User: My target is a bacterial carbonic anhydrase: MSHICDAIVVCCIDFRFQKFIRDWTDKNLAGKTFDLVGYAGSTKDLDTILKQIDISVRLHRITRVVLIHHEECGAYGSESTPDRHRNDLFKAKSSILSLNPHLTVDLYYLTLSGEFISVSNP

My starting nanobody is: QVQLVESGGGVVQPGRSLRLSCAASGFPVRLGTMGWYRQAPGKQRELVASIVAFSDRGNYADSVKGRFTISRDNSKNTMYLQMNSLKPEDTAVYYCAKTVVYGPGEDITYWGQGTQVTVSS

How does it sit?

Advisor: All structures and binding changes here are computed predictions, not laboratory measurements. Numbering runs sequentially along each chain.

The binder's CDR3 pairs its backbone with a target strand at Phe116 and contacts neighbouring Glu115. CDR1 and CDR2 meet the target helix bearing Pro82, Asp83 and Arg86.

User: What happens with binder leucine 31 to phenylalanine, valine 100 to asparagine and tyrosine 102 to glutamine?

Advisor: Leucine touches target Pro82, valine Glu115, and tyrosine Gly114 and Glu115. Predicted binding is far weaker than for the start, our incumbent. No reliable pose emerges to explain why.

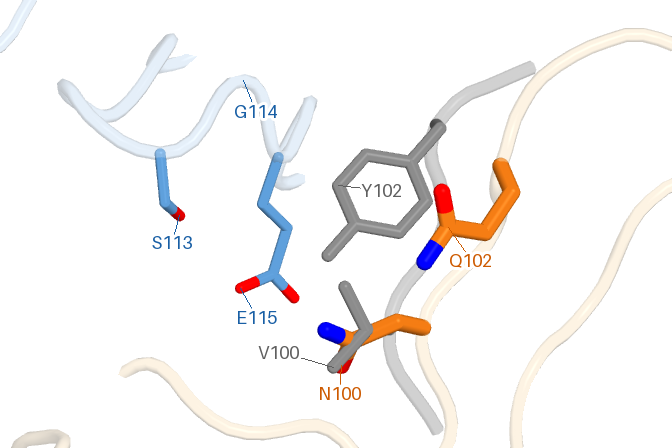
Tyrosine 102 to glutamine and valine 100 to asparagine, overlaid on the incumbent's pose near target Gly114 and Glu115, with old side chains gray, new ones orange and target residues blue. Only one of the repeated predictions is pictured each time, with dashes for its possible hydrogen bonds; the text follows the consensus of the predictions, so the two can differ.

User: And glycine 32 to alanine, valine 52 to glutamate and valine 101 to tyrosine?

Advisor: Only binder Val101 has a steady contact, its backbone hydrogen bond with target Phe116. The variant ranks far worse and cannot be placed confidently.

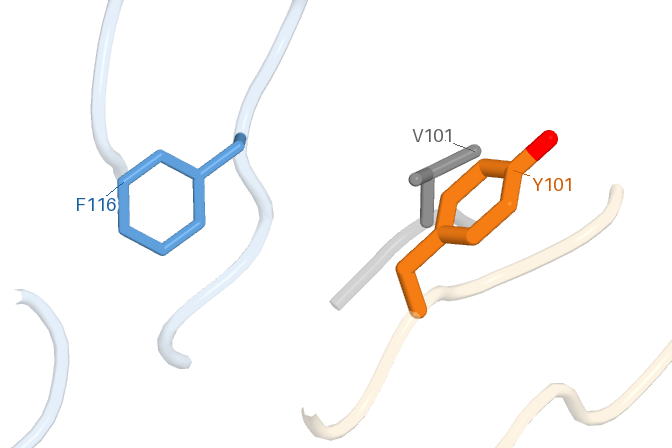
Valine 101 to tyrosine, overlaid on the incumbent's pose beside target Phe116.

User: Tyrosine 102 to leucine alone?

Advisor: The ring lies against target Gly114 and Glu115. Predicted affinity is lower. The pose is uncertain, but a flat ring may cover this strand better than a branched chain.

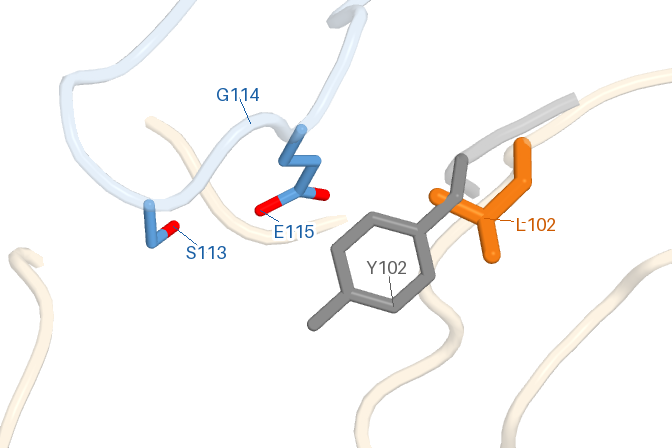
Tyrosine 102 to leucine near target Gly114 and Glu115.

User: Arginine 30 to glutamine, serine 55 to arginine and valine 100 to tyrosine?

Advisor: The original arginine forms a salt bridge with target Asp83, serine grazes Pro122, and valine meets Glu115. Predicted binding is much weaker, with no dependable pose to single out a cause.

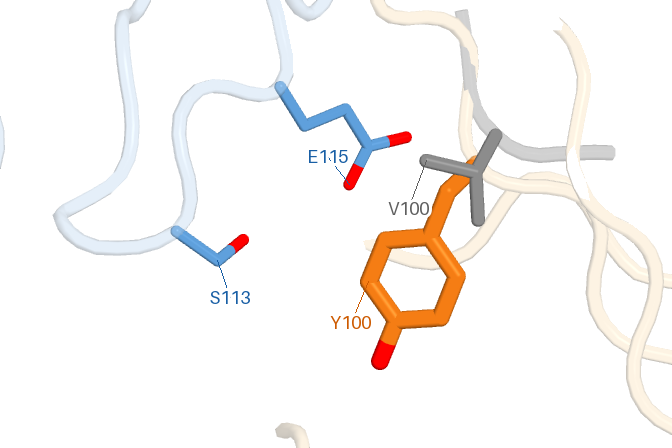
Valine 100 to tyrosine near target Ser113 and Glu115.

User: Arginine 30 to serine, serine 55 to isoleucine and lysine 98 to arginine?

Advisor: Binder Arg30 and Lys98 pair with target Asp83 and Glu115, while the serine brushes Pro122. This ranks far worse. Placement is unresolved, though disturbed salt bridges could contribute.

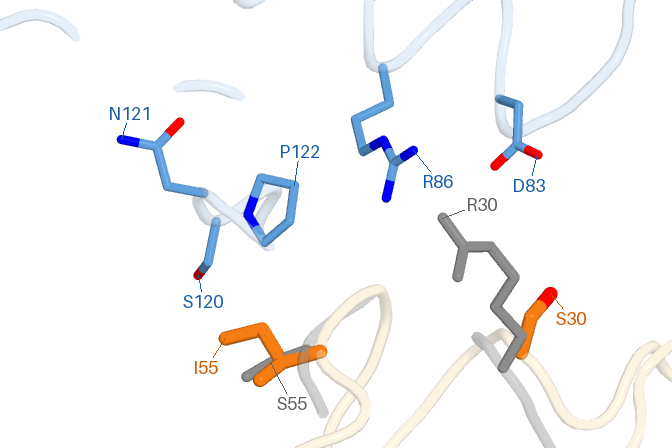
Serine 55 to isoleucine and arginine 30 to serine near target Pro122 and Asp83.

User: What about phenylalanine 54 to tyrosine?

Advisor: This CDR2 ring nestles among target Pro82, Arg86, Ile117 and Val119. The replacement is expected to reduce affinity. Its contacts are uncertain, but a hydroxyl may suit this largely nonpolar patch poorly.

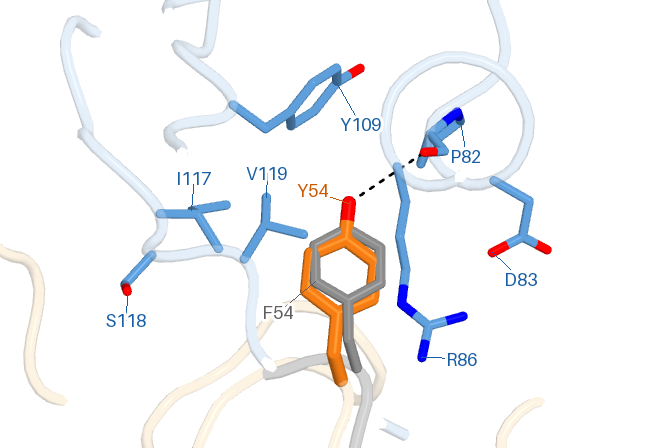
Phenylalanine 54 to tyrosine among target Pro82, Arg86, Ile117 and Val119.

User: Phenylalanine 54 to threonine, proline 104 to tyrosine and glutamate 106 to tryptophan?

Advisor: The ring occupies that patch, proline touches target Lys27 and Asn28, and glutamate pairs with Lys27. Predicted affinity is far lower. No clear pose forms; losing both ring and salt bridge may matter.

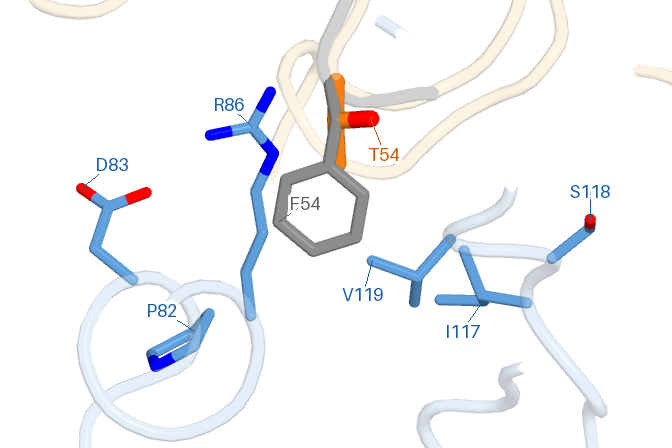
Phenylalanine 54 to threonine, overlaid on the incumbent's pose near target Pro82 and Arg86.

User: Phenylalanine 54 to aspartate alone?

Advisor: This removes the same ring from beside target Pro82 and Arg86, and is predicted to diminish binding greatly. The pose is unreliable, but a short, charged group probably cannot replace the ring's packing.

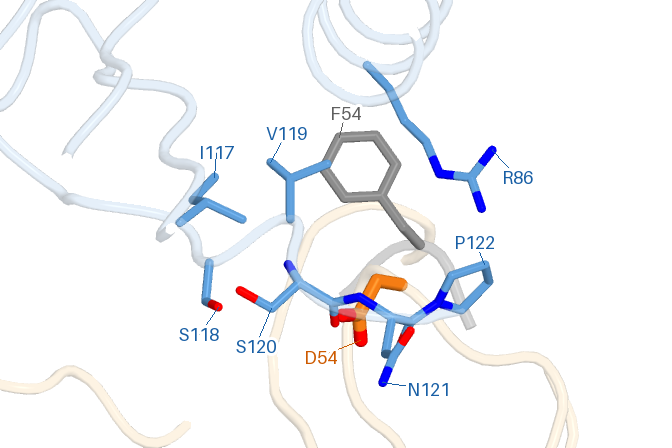
Phenylalanine 54 to aspartate, overlaid on the incumbent's pose near target Arg86 and Val119.

User: Arginine 30 to leucine, lysine 98 to aspartate and glycine 103 to aspartate?

Advisor: The first two pair with target Asp83 and Glu115; glycine skims Trp24 and Asn28. The variant ranks far worse, without a trustworthy pose. Repulsion from target Glu115 is one possible factor.

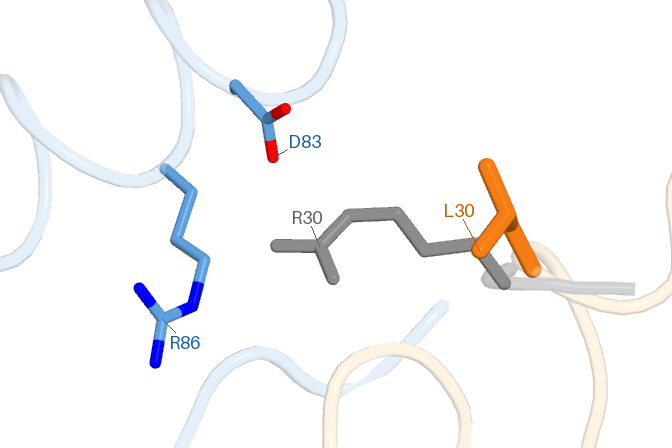
Arginine 30 to leucine, overlaid on the incumbent's pose near target Asp83 and Arg86.

User: Leucine 31 to valine, alanine 53 to phenylalanine and valine 100 to tyrosine?

Advisor: The originals touch target Pro82, Ile117 (faintly) and Glu115, respectively. Predicted binding is far weaker. The new rings might crowd the interface, though their placement is unknown.

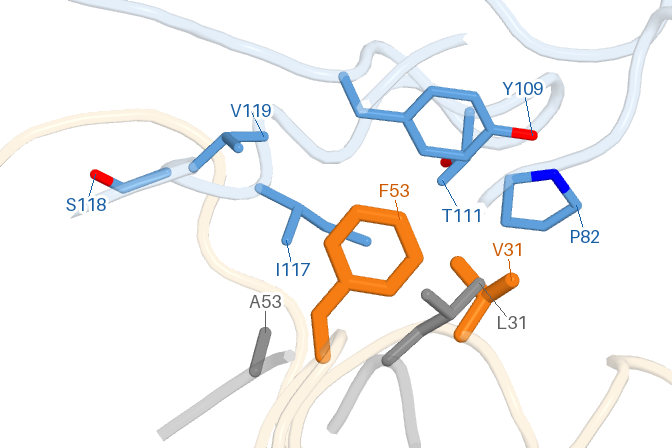
Alanine 53 to phenylalanine and leucine 31 to valine near target Ile117 and Pro82.

User: Valine 100 to alanine?

Advisor: Valine rests against target Glu115. Predicted affinity is higher, making this variant the incumbent. Alanine keeps the contact, and its smaller size may let CDR3 settle more comfortably against the strand.

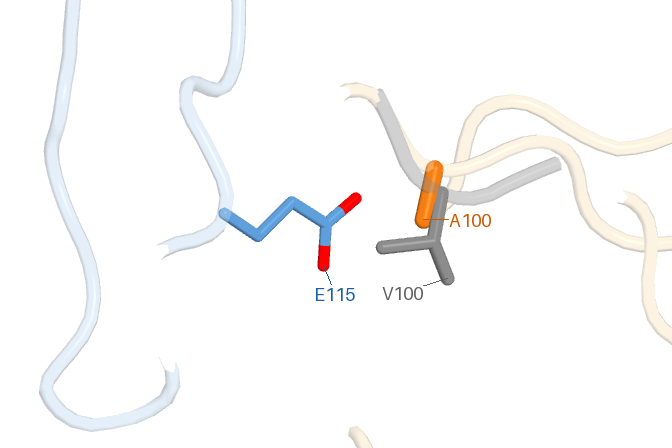
Valine 100 to alanine beside target Glu115.

User: Phenylalanine 54 to glutamate, alanine 100 to tyrosine and proline 104 to aspartate?

Advisor: Phenylalanine covers the target's Pro82 patch, alanine meets Glu115, and proline now only grazes Lys27. This ranks far worse. No firm pose results, but lost packing at binder position 54 and bulk at 100 are plausible costs.

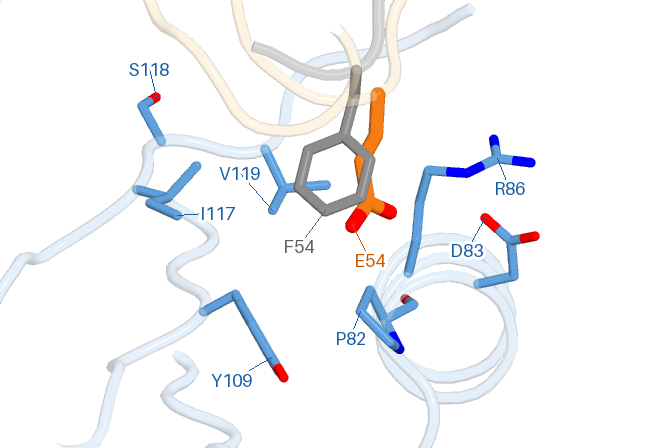
Phenylalanine 54 to glutamate near target Pro82, Arg86 and Ile117.

User: Threonine 33 to aspartate, glycine 103 to alanine and proline 104 to serine?

Advisor: Threonine has no steady contact; glycine brushes target Trp24, and proline Lys27. Predicted binding is stronger, so all three carry forward.

Binder Ala103 now lies against target Phe20, Asp23, Trp24 and Phe116, and binder Gly105 gains a backbone hydrogen bond to target Lys27. The serine grazes target Asp23, while the aspartate finds no steady partner. Alanine's methyl plausibly fills an aromatic hollow, though its contribution is not isolated.

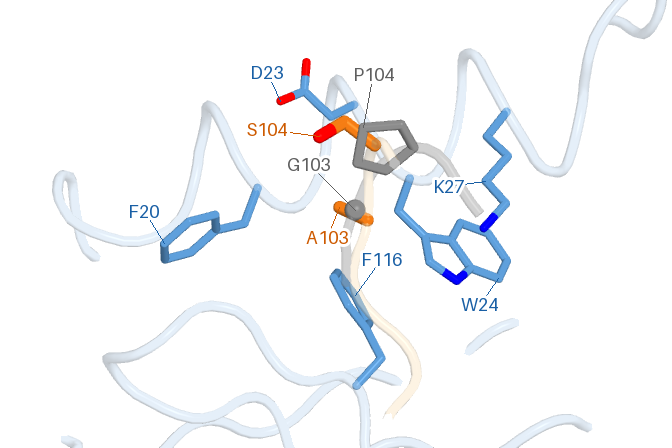
Glycine 103 to alanine and proline 104 to serine near target Phe20, Asp23, Trp24 and Phe116.

User: Aspartate 33 to glutamate?

Advisor: This CDR1 residue has no lasting target contact. Predicted affinity is essentially unchanged, and the incumbent stays. Glutamate makes none either, which probably explains the indifference.

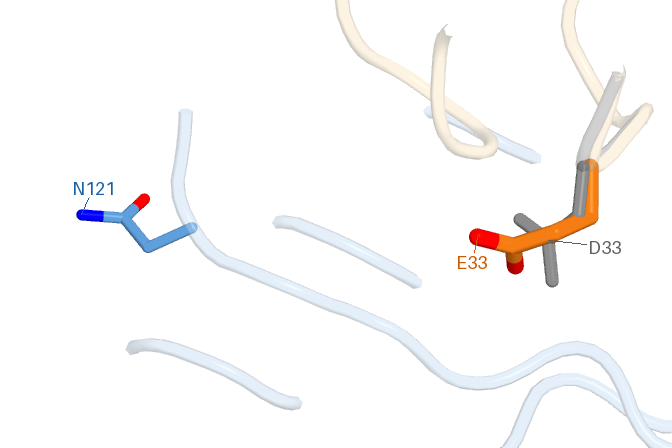
Aspartate 33 to glutamate, shown with target Asn121.

User: Valine 52 to serine, phenylalanine 54 to glutamine and valine 101 to methionine?

Advisor: The first lacks a steady partner, the second covers the target's Pro82 patch, and the third bonds to Phe116's backbone. Together the replacements are expected to reduce affinity.

Glutamine hydrogen-bonds with target Pro82, Asp83 and Arg86, but packs only against Arg86. Serine brushes target Ser120, methionine keeps the backbone bond, and binder Tyr102 gains one to target Lys27. The added hydrogen bonds apparently cannot repay the lost nonpolar packing.

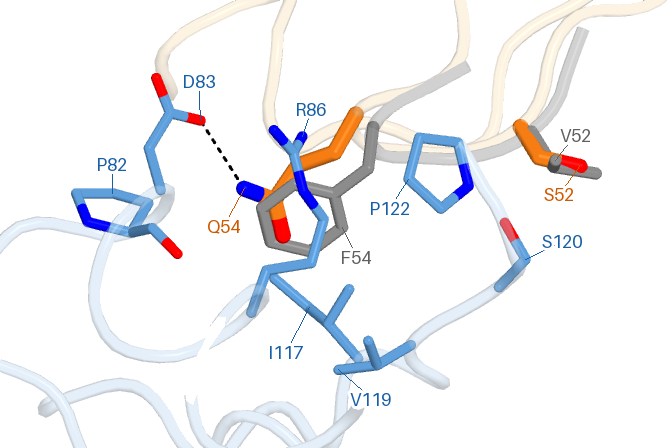
Phenylalanine 54 to glutamine and valine 52 to serine near target Pro82, Arg86 and Ser120.

User: Valine 52 to glutamate, alanine 100 to valine and valine 101 to tyrosine?

Advisor: The first has no steady contact, while the others meet target Glu115 and Phe116. The variant ranks worse. Both contacts persist, and glutamate adds a hydrogen bond to target Ser120, so contacts don't explain the drop. Restoring valine at binder position 100 may contribute.

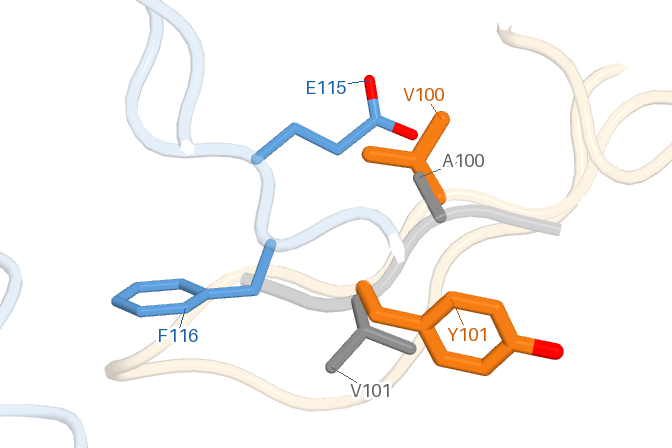
Valine 101 to tyrosine and alanine 100 to valine beside target Phe116 and Glu115.

User: Leucine 31 to phenylalanine, phenylalanine 54 to glutamate and serine 104 to asparagine?

Advisor: The first two share target Pro82, and serine skims Asp23. Predicted affinity is much lower.

The pose shifts. The new phenylalanine contacts target Pro82, Arg86, Tyr109 and Ile117, glutamate forms a salt bridge with Arg86, and asparagine grazes Lys27. Binder Pro28 reaches target Pro82 and Tyr109, but binder Gly105 loses its hydrogen bond. The gains seemingly cannot replace the original ring and seating.

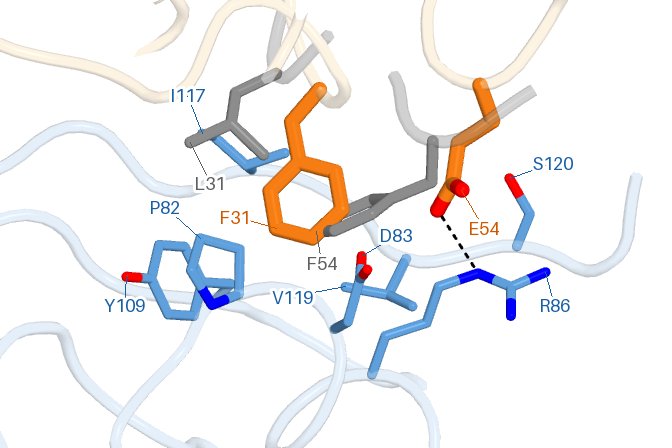
Phenylalanine 54 to glutamate and leucine 31 to phenylalanine near target Pro82, Arg86 and Tyr109.

User: Leucine 31 to isoleucine, arginine 57 to serine and valine 101 to glutamine?

Advisor: Leucine touches target Pro82, arginine has no steady partner, and valine bonds to Phe116's backbone. The set is predicted to boost binding and joins the incumbent.

Isoleucine contacts target Pro82, Tyr109 and Ile117, glutamine preserves the backbone bond, and serine stays unengaged. Binder Tyr102 adds contact with target Ser113, while binder Ala103 leaves target Asp23 and gains a backbone hydrogen bond with Gly114. Broader packing and extended strand pairing may help, but no replacement can be credited alone.

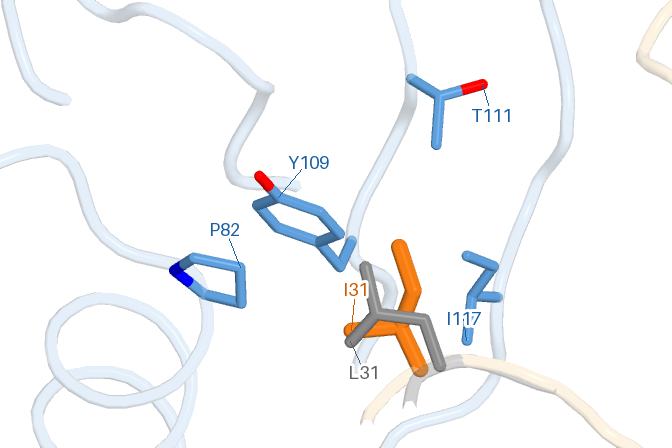
Leucine 31 to isoleucine near target Pro82, Tyr109 and Ile117.

User: Which design ranks best overall?

Advisor: That latest incumbent, which ranks far better than the start and has a confidently predicted interface: QVQLVESGGGVVQPGRSLRLSCAASGFPVRIGDMGWYRQAPGKQRELVASIVAFSDSGNYADSVKGRFTISRDNSKNTMYLQMNSLKPEDTAVYYCAKTAQYASGEDITYWGQGTQVTVSS

It carries the new binder residues Ile31, Asp33, Ser57, Ala100, Gln101, Ala103 and Ser104.

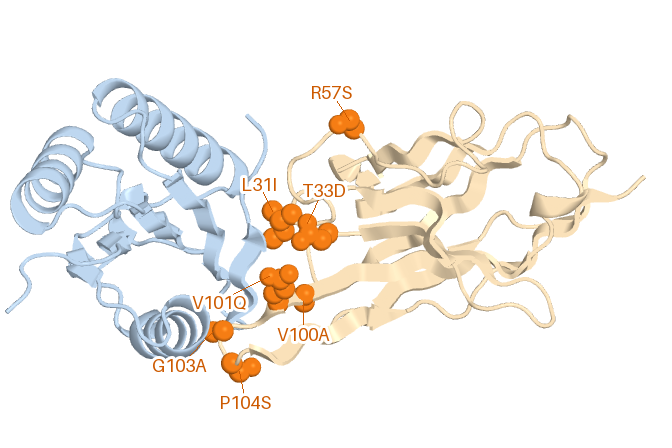
The final complex, with the target pale blue, the binder pale orange and side chains differing from the start as orange spheres.

User: What does this target want from a binder?

Advisor: The predictions favor nonpolar coverage around target Pro82, supplied by binder Phe54 and an aliphatic residue such as Ile31. Along the target's strand, they favor small Ala100 and aromatic Tyr102 in the binder, with backbone pairing from position 101, which survives several side chains. Binder Ala103 appears to suit the hollow by target Phe20 and Phe116. Binder Arg30 and Lys98 retain salt bridges to target Asp83 and Glu115, although neither is varied alone.

They argue against polar or charged replacements at binder position 54, even ones that gain hydrogen bonds or a salt bridge, and against bulk at 100 or leucine at 102.